Biochemist: The target is a CobQ/CobB/MinD/ParA nucleotide binding domain-containing protein from Sulfolobaceae: MSFYSNTIKFIQLLYLKKIISIGKFYILKITDSNMIYILGVKGGIGKTTFSIYFAKHLSSLGKKVLYIDCDYLSFGSLILGHKNIGLVREIENRLPPLSRSLEYISSFYVLKLFTDPLDSSKIYRLEEKIYNAFEKIKDLDIEYIILDSTVGLMPDDIIIKSLEKLSILEKGVYLTDIGSLNATIRYAKMWSNLQYKALVVNMVPPIPEELSEAISIVKNVYPYNMFNTIAIVPFDEELYNYNPSREIQNKRLNLILLSMLNNSDNIIIN

The starting binder is a nanobody: EVQLVESGGGLVQAGGSLRLSCVASGITLKNDINAWYRQPPGNERDWVATISPHYTLYADSVKGRFTVSRDNAKNTLYLQMNSLEPEDTATYYCWDGKADIWGQGTLVTVSS

Modelled complex:
Amino acid sequence: MSFYSNTIKFIQLLYLKKIISIGKFYILKITDSNMIYILGVKGGIGKTTFSIYFAKHLSSLGKKVLYIDCDYLSFGSLILGHKNIGLVREIENRLPPLSRSLEYISSFYVLKLFTDPLDSSKIYRLEEKIYNAFEKIKDLDIEYIILDSTVGLMPDDIIIKSLEKLSILEKGVYLTDIGSLNATIRYAKMWSNLQYKALVVNMVPPIPEELSEAISIVKNVYPYNMFNTIAIVPFDEELYNYNPSREIQNKRLNLILLSMLNNSDNIIIN
Amino acid sequence: EVQLVESGGGLVQAGGSLRLSCVASGITLKNDINAWYRQPPGNERDWVATISPHYTLYADSVKGRFTVSRDNAKNTLYLQMNSLEPEDTATYYCWDGKADIWGQGTLVTVSS
Repeated sequence: MSFYSNTIKFIQLLYLKKIISIGKFYILKITDSNMIYILGVKGGIGKTTFSIYFAKHLSSLGKKVLYIDCDYLSFGSLILGHKNIGLVREIENRLPPLSRSLEYISSFYVLKLFTDPLDSSKIYRLEEKIYNAFEKIKDLDIEYIILDSTVGLMPDDIIIKSLEKLSILEKGVYLTDIGSLNATIRYAKMWSNLQYKALVVNMVPPIPEELSEAISIVKNVYPYNMFNTIAIVPFDEELYNYNPSREIQNKRLNLILLSMLNNSDNIIIN
Repeated sequence: EVQLVESGGGLVQAGGSLRLSCVASGITLKNDINAWYRQPPGNERDWVATISPHYTLYADSVKGRFTVSRDNAKNTLYLQMNSLEPEDTATYYCWDGKADIWGQGTLVTVSS
């Protein structure tokens, strides 16, 4: 059975299953919370956009969501309107836990880790206090945690080890462009303990020749069997110029999220 | 002038209860993040509880025994302390996160 044939069948089924988009399925309690890492090895490939899109979409379904901005420049916090200091600076200033770093914005919680890049060098001496702050997140009854990662975040990072203690179910979305695909696959292999992995090739020019070439390149990923979902997301000006104050819908992002929520294998290339 | 004034401290026997109040003037507590801290004799100031419009959080040592609340009409923050233990002996401070100010503190002494 060819990769291409299975993709066509999935697309046809999705047109018939309009019901999924209206929220008719039930997600039974699986764990205390779900952790979704938004990962990548290159800047500017859409990690923040995907992270916020997923957080807003889950929140619109009535889920309790925490968005963690783990980027050293805190761009996601900025565009969401979180202008206070990050967790590292809060700890250094001996302020009440989560009093400045955690805000409730646009129907979900926003946790900002870094005020500026210099804070990233301080994590190693604050490990216990960072973990203790994350422990207080359990008291918020969070169902989904979306981590907007810094570029090249490693699974042995203190932040990741601290977060692993909070969740049993860990899922990853690996964002890449065509040029970084091989590096992203090698990077994804370093994450051996995730229960679900999605590979997302973003920003492909929406031209038939470019899409066909991207599909051909992505076929080389299939033999590895390491990804539950493989998706191509054509360049979309609304996603590129993302404005969280506007409600946007993107069928491919919705399908990626639904596949992760259902632990379903999927191939999203058209 | 902006200030926070704590009251309600005193001497209490173990197992007893106290209710601390923190009255704000010059600022409005509504929609702010507020917290209680305590400083045991000879020790550093420890976080006790936080309240915001969307959540409350407690230190592990007081969870289940203490309750933070806020009366927006009276512009007052409260800490209800039940099942007090000698380890709860401290000066208790309230804090407003928006103005980044502290009260002067109120002493709680829990005797055996």

Numbering each chain sequentially, with no antibody scheme, where is the site?

Structural biologist: It centres on the target's loop from R94 to R100, flanked by strand residues L102, Y104 and Y109 and helical residues E135, K136, D139 and L140. The structures are computed, and each effect is judged from a model's view of the interface, with nothing measured in a lab. Every variant is compared with the reference, the best design so far.

Biochemist: What happens with A35→M in CDR1 and T50→L in CDR2?

Structural biologist: The modelled interaction gets much weaker. In the reference, the binder's A35 rests against target P96, while its T50 grazes P96 and P97. The variant has no reliable pose. Larger side chains may crowd the prolines, but neither edit can be blamed individually.

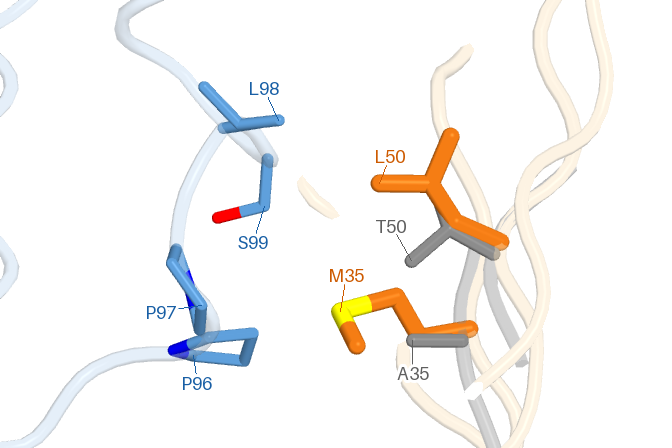
A35→M and T50→L by target P96, P97, L98 and S99, with old side chains gray, new ones orange and target residues blue. Throughout, dashed lines are the polar contacts of just the one model drawn; a bond that most other predictions lack is treated as absent in the text.

Biochemist: What about A59→G in CDR2?

Structural biologist: It is predicted to bind better and becomes the reference. Alanine and glycine both only brush target K136, so the contacts don't explain the gain.

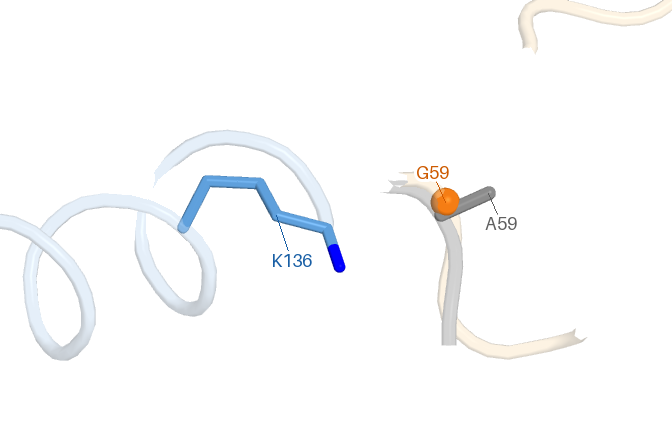
A59→G near target K136.

Biochemist: And L57→V, also in CDR2?

Structural biologist: That underperforms badly in silico. The leucine lies against target L98 and L140, whereas with valine the model cannot place the binder confidently. Valine is one carbon smaller and may not reach far enough into this hydrophobic patch.

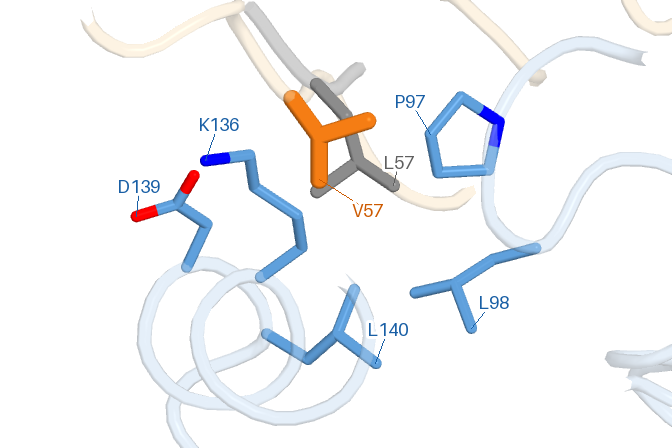
L57→V with target P97, L98, K136, D139 and L140.

Biochemist: How does Y55→V fare in the same loop?

Structural biologist: It is predicted to bind far worse. The binder's tyrosine spans target L102, Y109 and L140, and no dependable pose survives its replacement. Valine is hydrophobic, but probably cannot cover the same area as an aromatic ring.

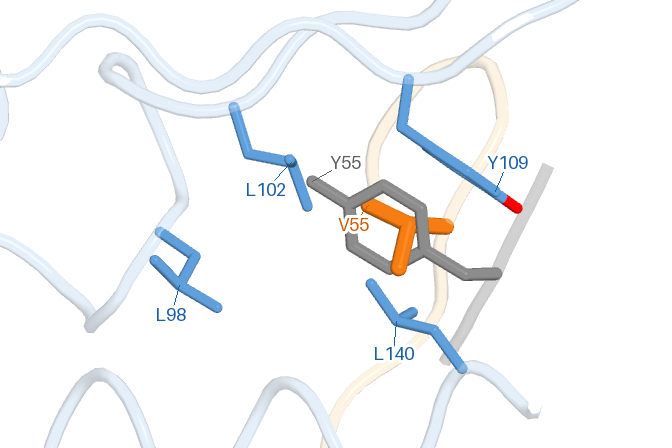
Y55→V with target L98, L102, Y109 and L140.

Biochemist: Suppose L57→Q is combined with Y58→D?

Structural biologist: The modelled interaction weakens sharply, and the pose becomes uncertain. Binder L57 sits against target L98 and L140, and the backbone of its neighbour Y58 hydrogen-bonds to target K136. A polar amide should suit those leucines poorly, though the aspartate could also contribute.

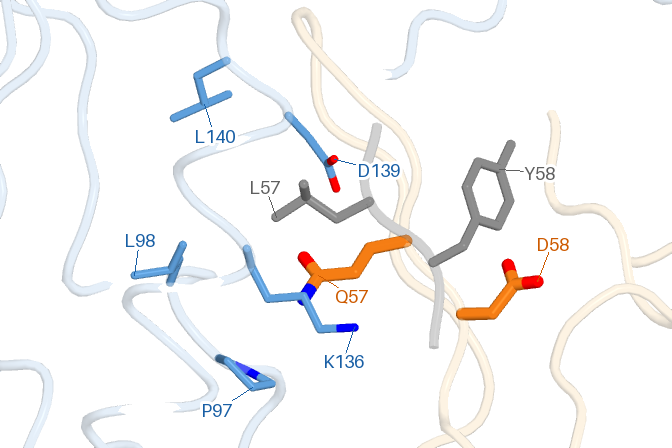
L57→Q and Y58→D with target P97, L98, K136, D139 and L140.

Biochemist: What does I33→E do in CDR1?

Structural biologist: The variant is predicted to bind much worse. Isoleucine nestles against target S99, while glutamate yields no trustworthy arrangement. Partly burying a charge without a compensating partner is costly, which may be the trouble here.

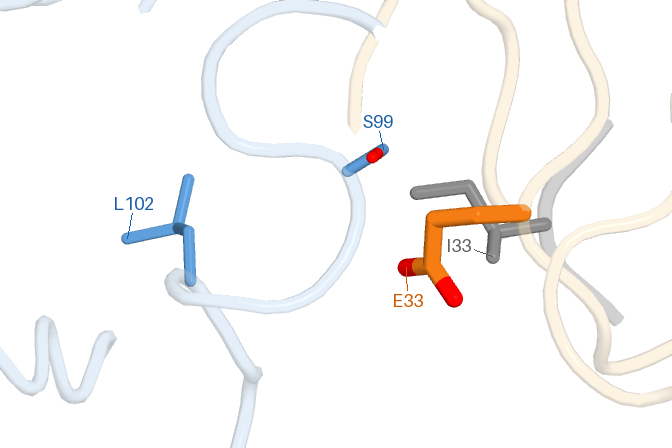
I33→E near target S99 and L102.

Biochemist: How about G59→A, restoring the alanine, with G97→N in CDR3?

Structural biologist: The pair underperforms heavily in silico, with no convincing pose. Binder G59 only skims target K136, but binder G97 makes a backbone hydrogen bond to target R100. The reversal undoes an earlier gain, yet the starting design docks with A59, so I suspect the asparagine also hurts.

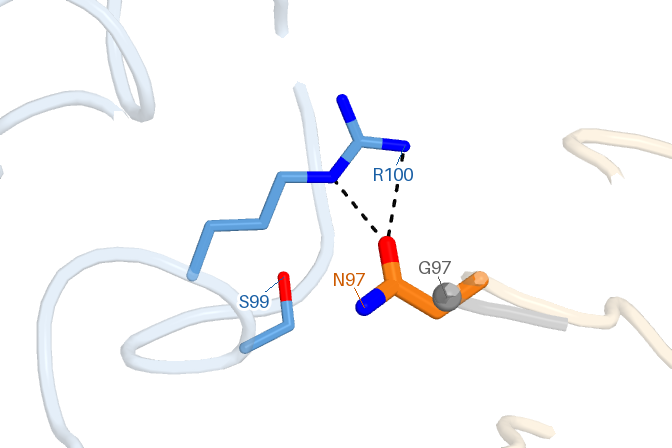
G97→N beside target S99 and R100.

Biochemist: And G97→K by itself?

Structural biologist: The modelled interaction is far weaker. Glycine's backbone bond to target R100 gives way to an unresolved pose. The position may lack room for a side chain or need a backbone shape that glycine adopts easily. Lysine also brings positive charge near an arginine.

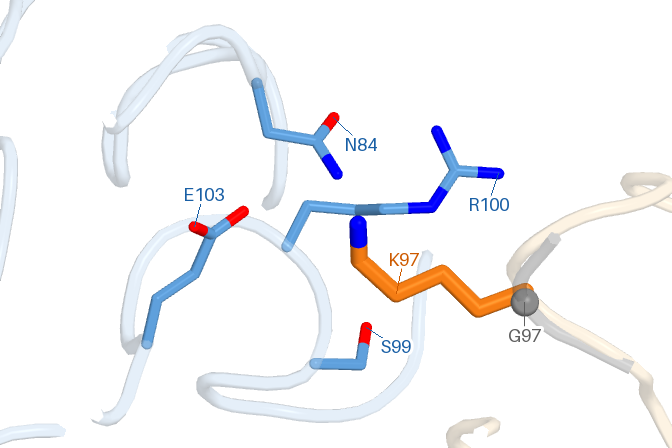
G97→K laid onto the earlier design's pose, with target N84, S99, R100 and E103.

Biochemist: What comes of Y58→S in CDR2?

Structural biologist: It is predicted to bind worse, and its placement is uncertain. The binder's Y58 bonds to target K136 through its backbone, which serine shares, so that contact doesn't explain the drop. The ring might help support the binder's own loop.

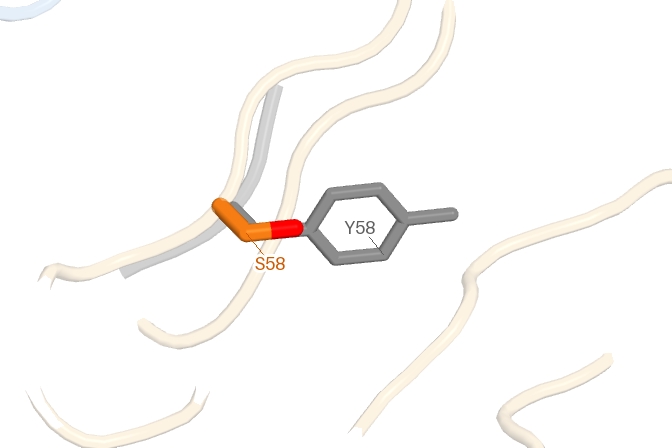
Y58→S, with no target residue close enough to be drawn.

Biochemist: What about T50→I together with G97→P?

Structural biologist: The modelled interaction gets much weaker, leaving no credible pose. In the reference, binder T50 lightly touches target P96 and P97, and binder G97 bonds to target R100. Isoleucine replaces a hydroxyl with hydrocarbon, while proline restricts the backbone and removes its amide hydrogen. Either could be responsible.

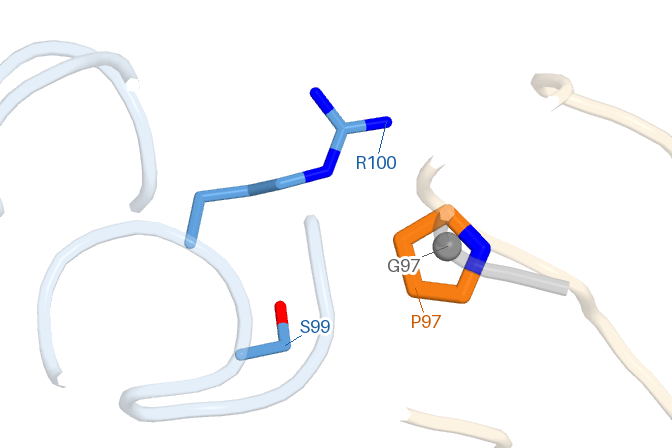
G97→P laid onto the earlier design's pose, with target S99 and R100.

Biochemist: How does I33→V compare in CDR1?

Structural biologist: It outperforms the reference in silico and takes its place, keeping G59. Valine contacts target S99 just as isoleucine does, while binder Y55 loses its packing against target Y109. Those contacts don't account for the improvement, though a compact, uncharged side chain may fit best beside the serine.

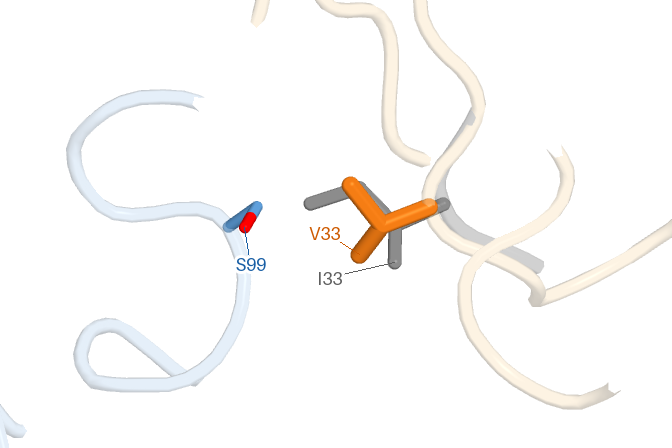
I33→V beside target S99.

Biochemist: What is the effect of W95→I in CDR3?

Structural biologist: It is predicted to bind far worse. The binder's tryptophan covers target L95, P96 and S99, and with isoleucine the model finds no secure docking. A broad, flat ring makes a good partner for proline, and a smaller branched chain probably cannot replace it.

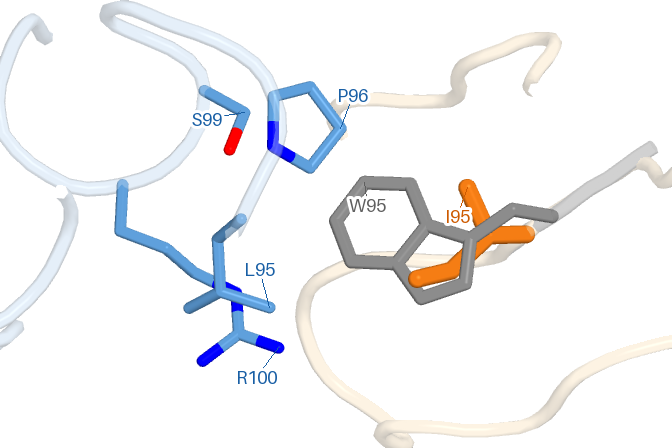
W95→I with target L95, P96, S99 and R100.

Biochemist: And H54→V in CDR2 paired with W95→H?

Structural biologist: That variant underperforms severely in silico and has no reliable pose. Binder H54 leans on target Y104 and makes a backbone hydrogen bond to target Y109, while binder W95 covers the loop around P96. Valine removes one ring and histidine shrinks the other, but their effects cannot be separated.

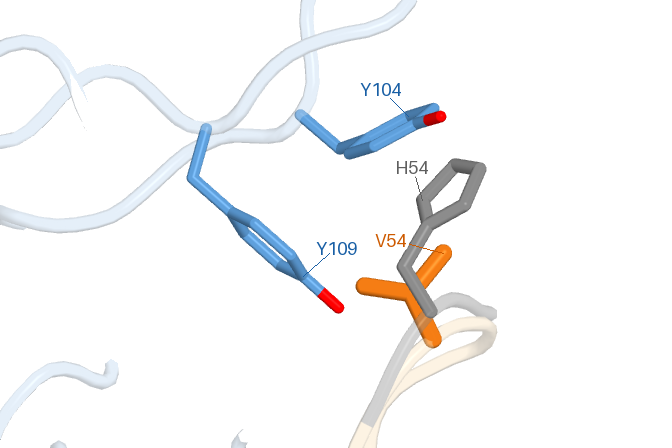
H54→V near target Y104 and Y109.

Biochemist: What happens with Y55→F and L57→I in CDR2?

Structural biologist: The modelled interaction gets stronger, and both edits join V33 and G59 in the reference. Beforehand, binder Y55 hydrogen-bonds to the backbone of target L98 and touches L102 and L140. Phenylalanine gives up that bond but packs against all three leucines and target Y109. Binder I57 keeps the leucine's current contacts, target L98 and K136, and adds P97.

The binder's unchanged T50 also gains a hydrogen bond to the backbone of target P97 and contact with S99. The pair seems to seat CDR2 more snugly, though neither edit can take the credit alone.

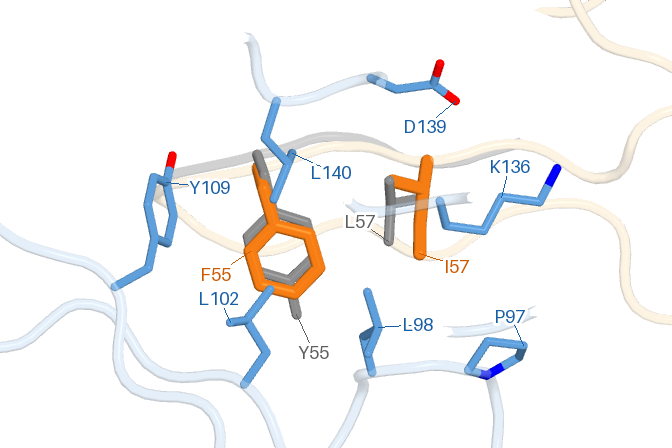
Y55→F and L57→I with target P97, L98, L102, Y109, K136, D139 and L140.

Biochemist: What does F55→V do in that setting?

Structural biologist: It is predicted to bind much worse. The ring's packing against target L98, L102, Y109 and L140 is replaced by an uncertain pose. Valine does poorly here whether it replaces tyrosine or phenylalanine, suggesting that this patch needs a large hydrophobic surface.

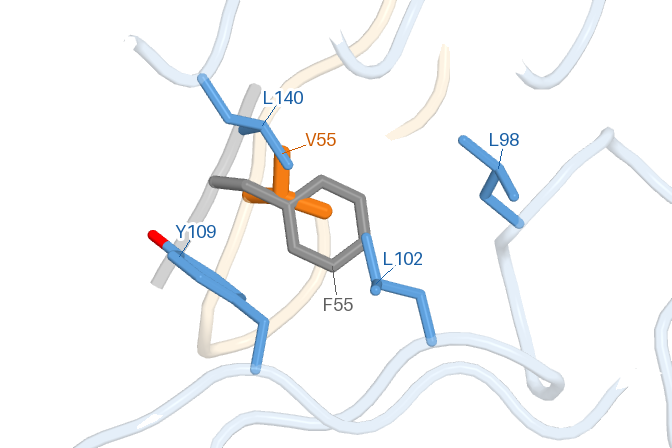
F55→V with target L98, L102, Y109 and L140.

Biochemist: And H54→R next door?

Structural biologist: The modelled interaction becomes far weaker. Histidine rests on target Y104 with its backbone bonded to Y109, whereas arginine gives no dependable pose. Arginine can interact well with aromatic rings, but this spot may prefer a compact ring to a long, charged chain.

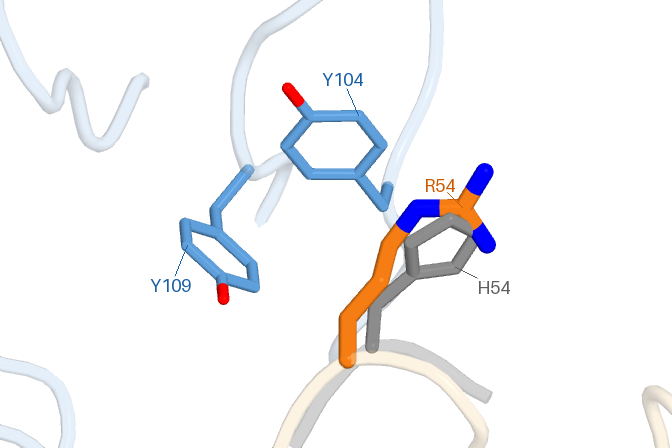
H54→R near target Y104 and Y109.

Biochemist: Which design is best overall?

Structural biologist: The one carrying I33→V, Y55→F, L57→I and A59→G. It is predicted to bind far better than the start, although confidence in its interface is only moderate.

Its sequence is: EVQLVESGGGLVQAGGSLRLSCVASGITLKNDVNAWYRQPPGNERDWVATISPHFTIYGDSVKGRFTVSRDNAKNTLYLQMNSLEPEDTATYYCWDGKADIWGQGTLVTVSS

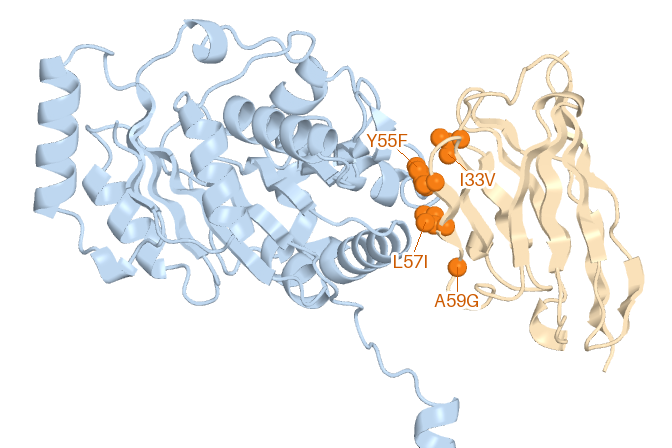
The whole final complex, with the target pale blue, the binder pale orange and side chains that differ from the start as orange spheres.

Biochemist: So what does this target want from a binder?

Structural biologist: The predictions favor close packing around its proline-rich loop. The binder's A35, Y37, W47 and W95 surround target P96, while V33 and T50 meet target S99. For the target's hydrophobic patch around L98, they favor an aromatic ring at binder position 55 and a leucine-sized hydrophobic side chain at 57, with F55 and I57 the best pairing tried.

Backbone hydrogen bonds link binder H54, Y58 and G97 to target Y109, K136 and R100, respectively, and those binder residues are best kept, as is G59. Framework residues D60 and K63 form salt bridges with target K136 and D139, although no edit tests them.

On the binder, the predictions argue against shrinking the side chains at 55, 57, 58 or 95, and against glutamate at 33, arginine at 54 or lysine at 97. Enlarging 35 and 50 is also suspect, though tested only in combination. The favored edits are conservative ones that refine the existing fit.